A tryptophan sits beside a leucine, two arginines and a tyrosine on one helix of our target, a HEPN domain protein from the TACK group of archaea. Together with neighbouring helices and a loop, it forms the site for a 65-residue helical minibinder. Every structure and binding effect described here is a computer's prediction, not a measurement.

The target sequence: MAREFARRAKEDLRSSRVLLENGLYADSVYHAQQAAEKIVKSILLLNDIVVTEQLVASHFVSVVVSRSPDEWSEKLSEIAKDLIDLEKEWLRSRYPMRKFGKLVIPSSLYDLKKAEELYEKAKKILEIVAAYAEEVYGVRLID

The starting binder: LEESIREMLETIEEYVNQVDTSDPRLSAKKKEIEAALDAGDLHAATELLYEFMKIEDEVAEEEAQ

In silico complex, binder last:
């Protein structure tokens, strides 16, 4: 289960990159958010925590960051900030969608710079979580 | 990290303040969210936000009939 979430997270990160390279910035951000959500769900499962919701930062902080070895604490805190940044974008985009009854992410909110920034945050989260899982849990989440 | 958590709590507050809470179900849940925000409890605020969103959907469906 955890490795399946991680495999899907890697697929979402690839999709985000391809969309970014083709100027589809809002779609790129969506897949970056999905990648970050899934890789965090994978490490939460290694801690016997099942989360079905989209917002996972509170669990990541309380379960993973707070219990981490000192040598990992700074890196995990940095990606926790990146995860919160991605979750804030998800939440802010939801309000217009619910008012109009359709899922619409305004394309005017994302340009190349913003989409690339969010992609790199998702990539960093995936890489650091995978390294942490291997070193601390002895689990290779990503091949 | 504490500052990022505070920013997320503020974002949740922003969201719920934009919603019309004339319906007493929404008004009551908003008060619960406000208590969690005052406590600085990101986990509680997030859980209550999902309940609030479910109530939003229910109210919208009733009004669309």
């Amino acid at each position: 289960m955890a490795r399946e979430f991680a495999r899907r997270a890697k697929e979402d990160l690839r999709s985000s990159r391809v969309l970014l390279e083709n100027g589809l910035y809002a779609d790129s951000v969506y897949h970056a958010q999905q990648a970050a959500e899934k890789i965090v769900k994978s490490i939460l499962l290694l801690n016997d925590i099942v989360v079905t919701e989209q917002l996972v930062a509170s669990h990541f902080v309380s379960v993973v960051v707070s219990r981490s070895p000192d040598e990992w604490s700074e890196k995990l805190s940095e990606i926790a900030k990146d995860l919160i940044d991605l979750e804030k974008e998800w939440l802010r985009s939801r309000y217009p969608m619910r008012k109009f009854g359709k899922l619409v992410i305004p394309s005017s909110l994302y340009d190349l710079k913003k989409a690339e920034e969010l992609y790199e945050k998702a990539k960093k989260i995936l890489e650091i979580v995978a390294a942490y899982a291997e070193e601390v849990y002895g689990v290779r989440l990503i091949d | 990290l504490e500052e990022s958590i505070r920013e997320m709590l503020e974002t949740i507050e922003e969201y719920v303040n934009q919603v019309d809470t004339s319906d007493p179900r929404l008004s009551a849940k908003k008060k619960e969210i406000e208590a969690a925000l005052d406590a600085g409890d990101l986990h509680a605020a997030t859980e209550l936000l999902y309940e609030f969103m479910k109530i939003e959907d229910e109210v919208a469906e009733e009004e669309a009939q």

The binder lays its first and third helices against the site. Each candidate is made from the best design so far, the incumbent, and compared with it.

Binder L42, on the third helix, rests against the target's S58. How does L42F stack up against the starting design? Ahead in predicted binding, so it becomes the incumbent. The ring keeps S58 and also reaches the target's A57 and I84, probably covering nonpolar surface that leucine leaves open.

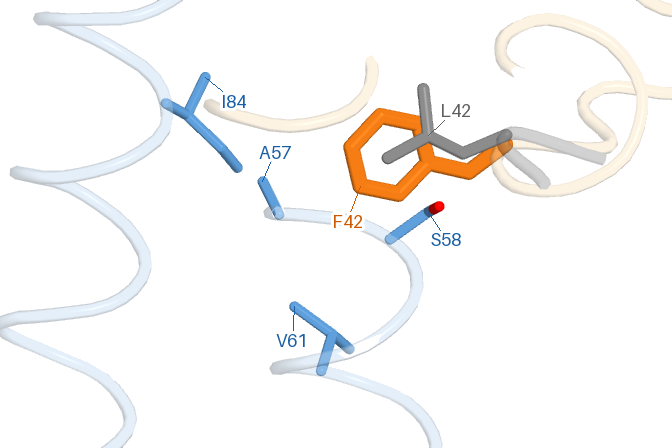
L42F beside target A57, S58, V61 and I84, with the old side chain gray, the new one orange and the target blue. Here and below, any dashes link polar atoms that lie close in one sampled model; a bond that most other predictions lack is treated as absent in the text.

L1, at the binder's tip, nestles against target V61, A80 and K81. Which way does L1K move binding? Sharply downward in the prediction, and it is discarded. No reliable bound arrangement emerges, perhaps because a charged side chain suits this largely greasy patch poorly.

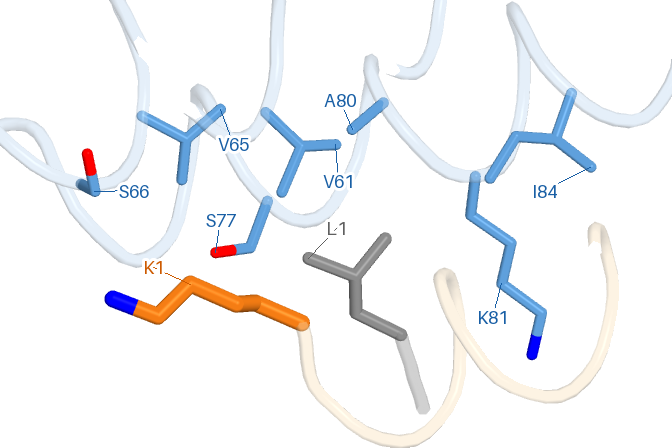
L1K near target V61, A80 and K81.

Binder E7 forms a salt bridge with target K88 but sits near the like-charged D85. Binder Y50 lies along the target's E53, Q54 and L55, hydrogen bonding to the Q54 backbone. What does E7S/Y50N do to binding? It is predicted to strengthen it, and both mutations are kept. S7 hydrogen bonds to K88, N50 touches only E53, and binder L49 gains target L55. Relief from charge repulsion may help, but the mutations' effects cannot be separated.

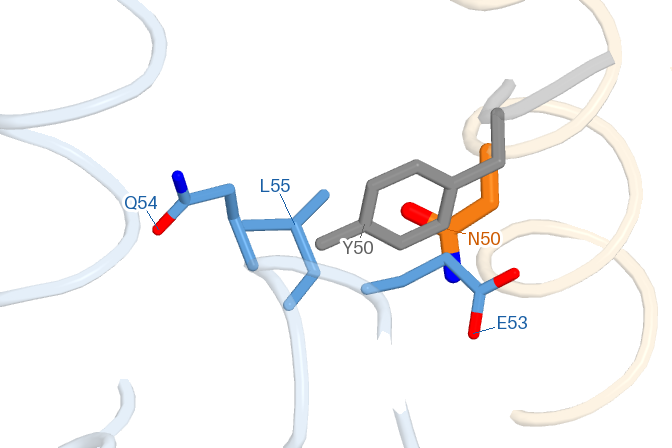
Y50N beside target E53, Q54 and L55.

Binder L49 now sits against target L55 and L91. How does L49I compare with the incumbent? Far behind in modelled binding, so leucine stays. The complex has no dependable pose. Isoleucine is just as greasy, but it branches nearer the backbone, which suggests that shape matters here.

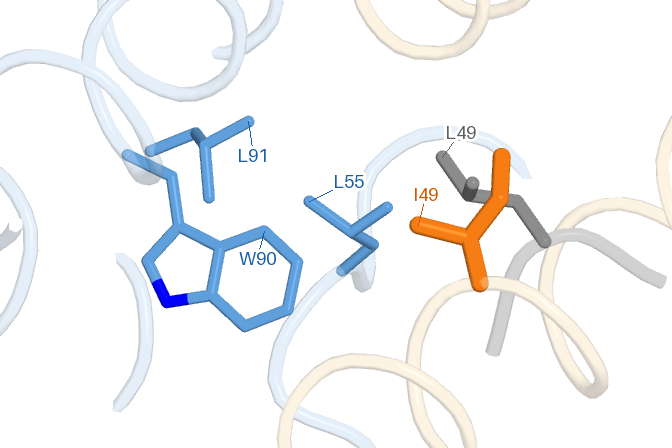
L49I among target L55, W90 and L91.

Binder S4 touches target K81 and I84, while binder E47 has no steady partner. Does S4D/E47Q push binding up or down? Neither, by prediction, and the incumbent stands. D4 keeps K81 but loses I84 and lies near the target's acidic D85. Q47 only grazes the target.

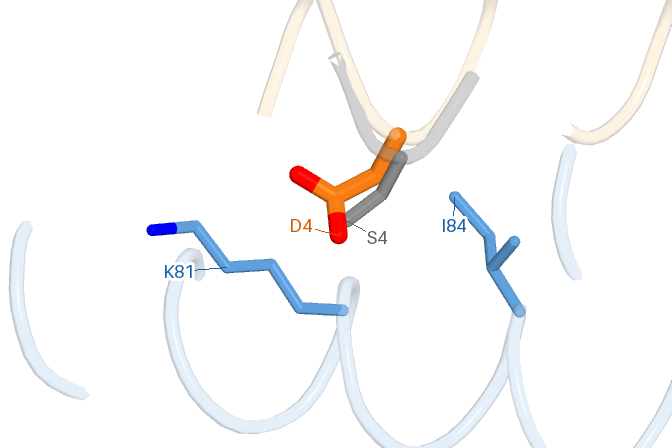
S4D beside target K81 and I84.

What does E47S do alone, at that same unattached binder position? Nothing notable: computed binding holds steady, and E47 remains. Serine merely brushes target E53, so this position seems to contribute little.

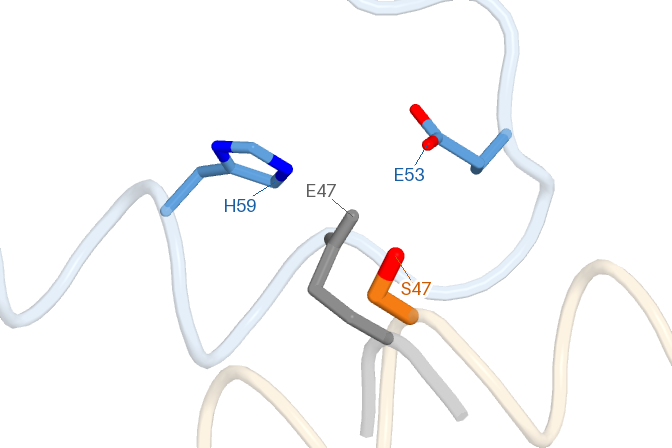
E47S near target E53 and H59.

Binder M8 lies against target I84, E87 and K88, binder K54 has no steady contact, and binder E56 pairs with target R94. How does M8F/K54R/E56A stack up? Behind the incumbent in predicted binding, and it is dropped. F8 keeps methionine's partners, R54 and A56 hold nothing, and binder Y15 loses a hydrogen bond to R94. A rigid ring or the looser hold on R94 could be responsible, but no single mutation can be blamed.

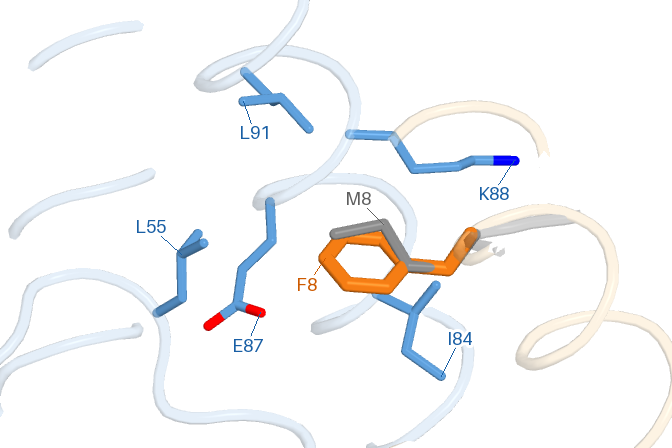
M8F among target L55, I84, E87, K88 and L91.

Binder M53 touches target L55, W90 and R94, and its backbone hydrogen bonds to R94. In which direction does M53W take binding? Downward in the model, so it is set aside. Tryptophan adds target Q54 and L91, yet R94 loses its bonds to that backbone and to binder Y15 and D57. The double ring may be bulky enough to disturb its neighbours.

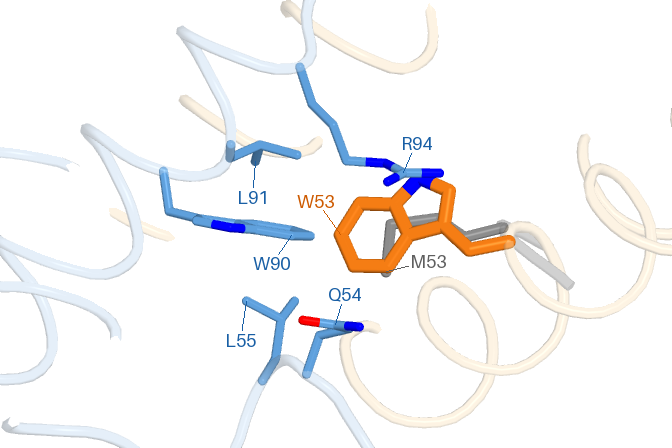
M53W among target Q54, L55, W90, L91 and R94.

Binder F42 covers target A57, S58 and I84. What does F42Y do? Predicted binding barely moves, and phenylalanine stays. Tyrosine gains a hydrogen bond to the S58 backbone but gives up I84, plausibly an even trade.

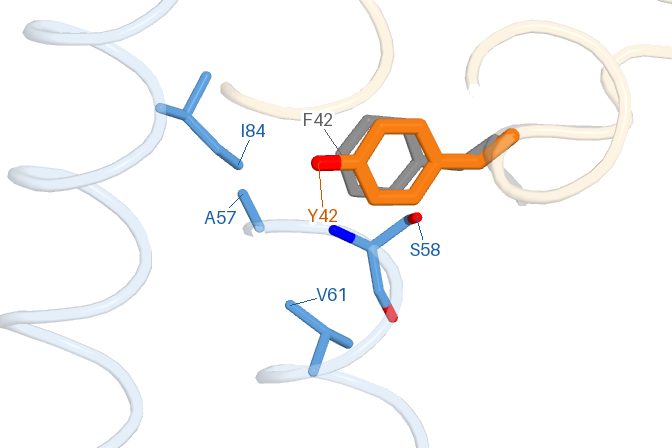
F42Y beside target A57, S58, V61 and I84.

Binder E56 still has its salt bridge to target R94. Where does E56Q stand against the incumbent? Roughly level in computed binding, and it is not adopted. Glutamine hardly reaches R94, suggesting that this salt bridge is dispensable by itself.

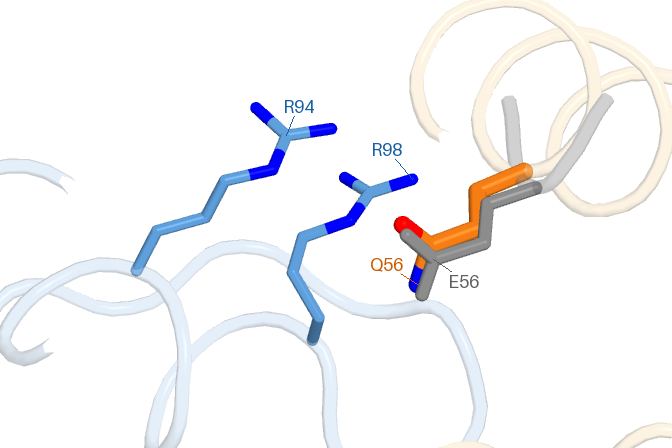
E56Q near target R94 and R98.

Binder S7 hydrogen bonds to target K88, binder K54 is free, and binder E56 holds target R94. Which way does binding go with S7D/K54S/E56N? The prediction points downward, and the incumbent stays. D7 scarcely meets K88, S54 finds no partner, and N56 bonds to target R98 instead. Binder Y15 loses its hydrogen bond to R94 and M53 its packing there. Those losses or the renewed acid at position 7 may explain the decline.

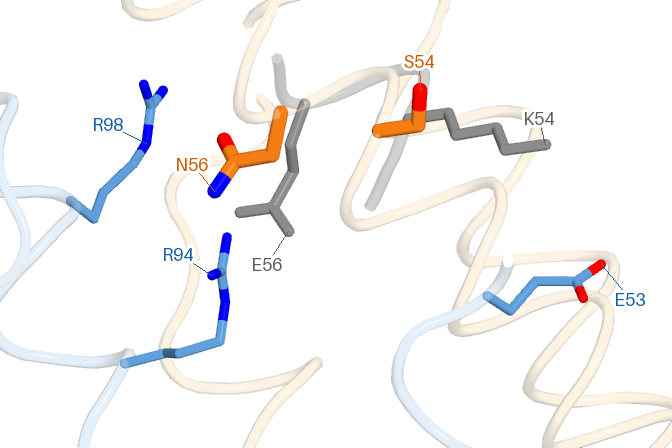
E56N and K54S near target E53, R94 and R98.

Binder L1 sits on target V61, A80 and K81, binder Q18 touches and hydrogen bonds to target Y95, and binder E56 pairs with target R94. What does L1N/Q18D/E56D do? It greatly weakens predicted binding and is rejected. N1 and D18 both let go of the target, while D56 pairs with R98. Given the L1K result, losing the leucine is a likely cause, though losing Y95 may add to it.

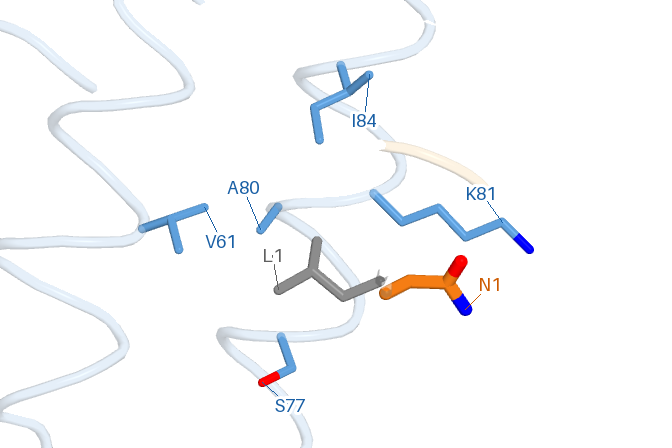
L1N near target V61, A80, K81 and I84.

Binder H43 leans on target H59, binder N50 on target E53, and binder M53 on target L55, W90 and R94. How does H43S/N50K/M53F measure up? Ahead in modelled binding, making it the new incumbent. S43 only skims target S58. K50 lies along E53 and L55 and hydrogen bonds to the backbone of target Q54 and L55. F53 keeps methionine's packing partners and adds target L91. A positive charge near E53 and a ring smaller than tryptophan both look suitable, but neither is tested alone.

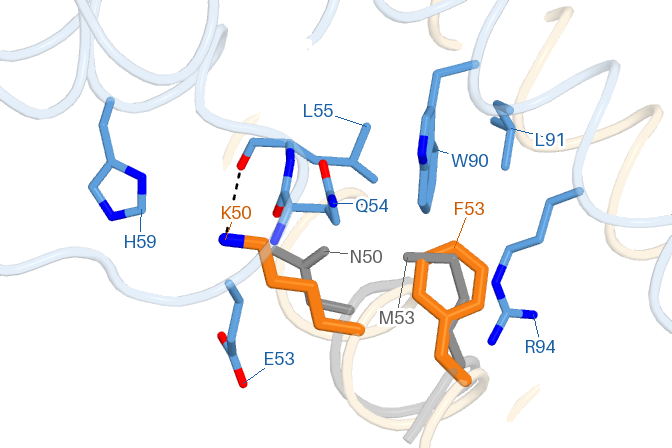
M53F and N50K among target E53, Q54, L55, W90, L91 and R94.

D38, on the binder's second helix, has no steady contact, and binder S43 is just within reach of target S58. Does D38E/S43H shift binding either way? No change is predicted, so the incumbent holds. E38 stays unattached, while histidine regains target H59 and hydrogen bonds to S58. This hints that the previous gain came from positions 50 and 53, singly or together.

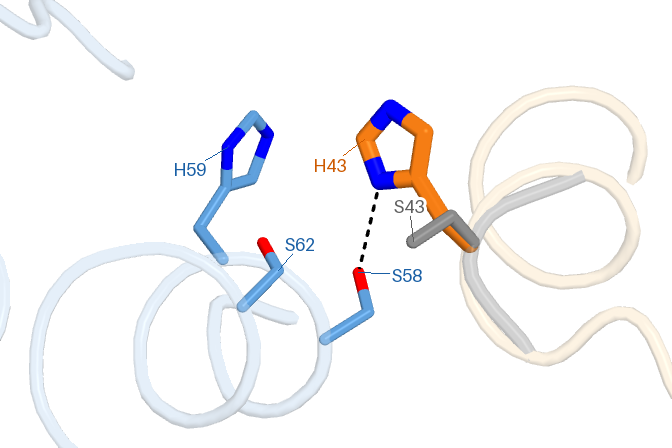
S43H beside target S58, H59 and S62.

Binder A60 makes glancing contact with target R98. What does A60E do? Expected binding holds steady, and alanine stays. Glutamate forms a salt bridge with R98, but binder E56 and D57 already serve that arginine, so another acid may add little.

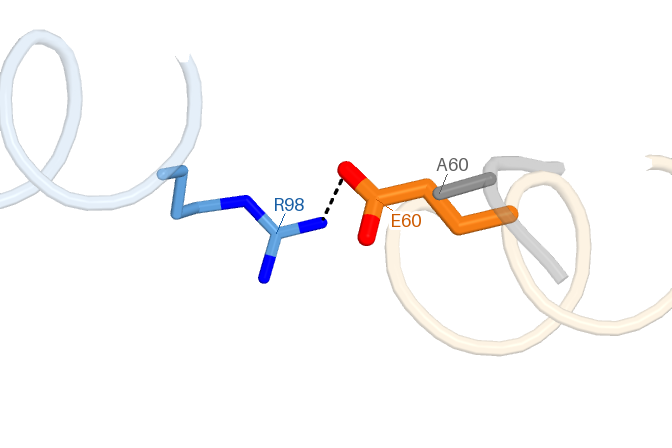
A60E beside target R98.

Binder S4 rests on target K81 and I84. How does S4A compare? About level in predicted binding, and serine is retained. Alanine touches the same residues, so the hydroxyl appears unnecessary.

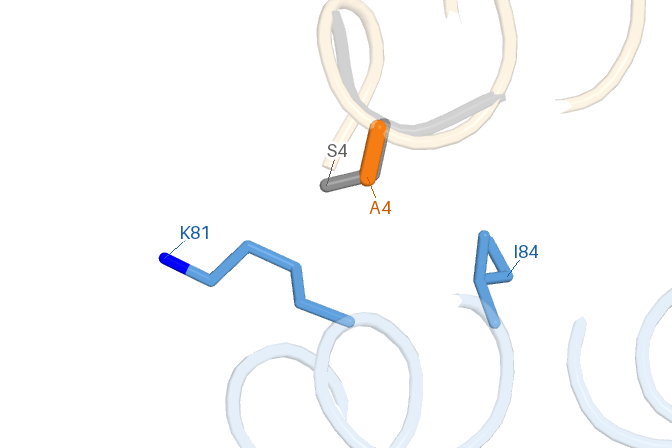
S4A beside target K81 and I84.

Binder D57 forms salt bridges with target R94 and R98. Which direction does D57E send binding? Neither, in the computation, and aspartate remains. The longer acid loses both bridges and only brushes R94. The contacts don't explain why this costs so little.

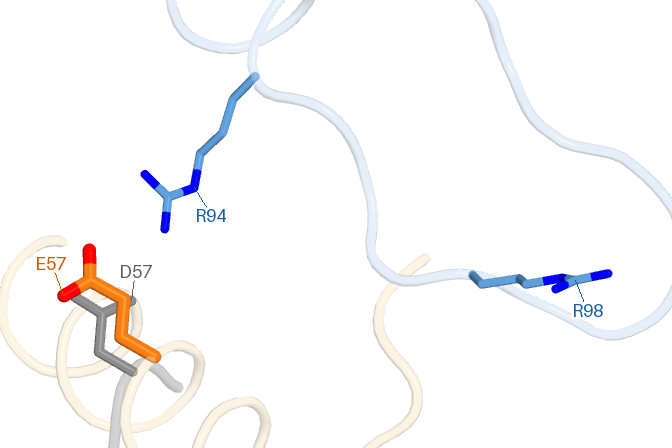
D57E near target R94 and R98.

The best design overall is E7S/L42F/H43S/Y50K/M53F, predicted to bind far better than the start, with a confidently modelled interface.

Its sequence: LEESIRSMLETIEEYVNQVDTSDPRLSAKKKEIEAALDAGDFSAATELLKEFFKIEDEVAEEEAQ

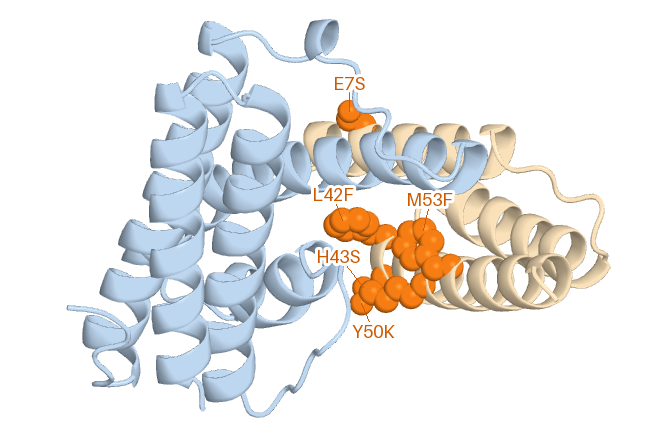
The final complex, with the target pale blue, the binder pale orange and the side chains that differ from the start as orange spheres.

For this target, the predictions favor well-fitted nonpolar side chains: leucine at binder position 1 against target V61 and A80, leucine at 49 against target L91, and phenylalanine at 42 against target A57 and I84. Phenylalanine at 53, beside target W90, and lysine at 50, along the target's E53 loop, are favored as a pair. On the binder's first helix, the favored design has serine at 7 meeting target K88, M8 on target I84, and Y15 and Q18 on target Y95. Y15's hydrogen bond to target R94 looks worth preserving, since several candidates with weaker predicted binding lose it.

The predictions argue against a polar or charged residue at binder position 1, isoleucine at 49 and tryptophan at 53, and more tentatively against an acid at 7. Binder positions 4, 43 and 47 tolerate the changes tried, and adding or removing an individual acid's pairing with target R94 or R98 makes little computed difference.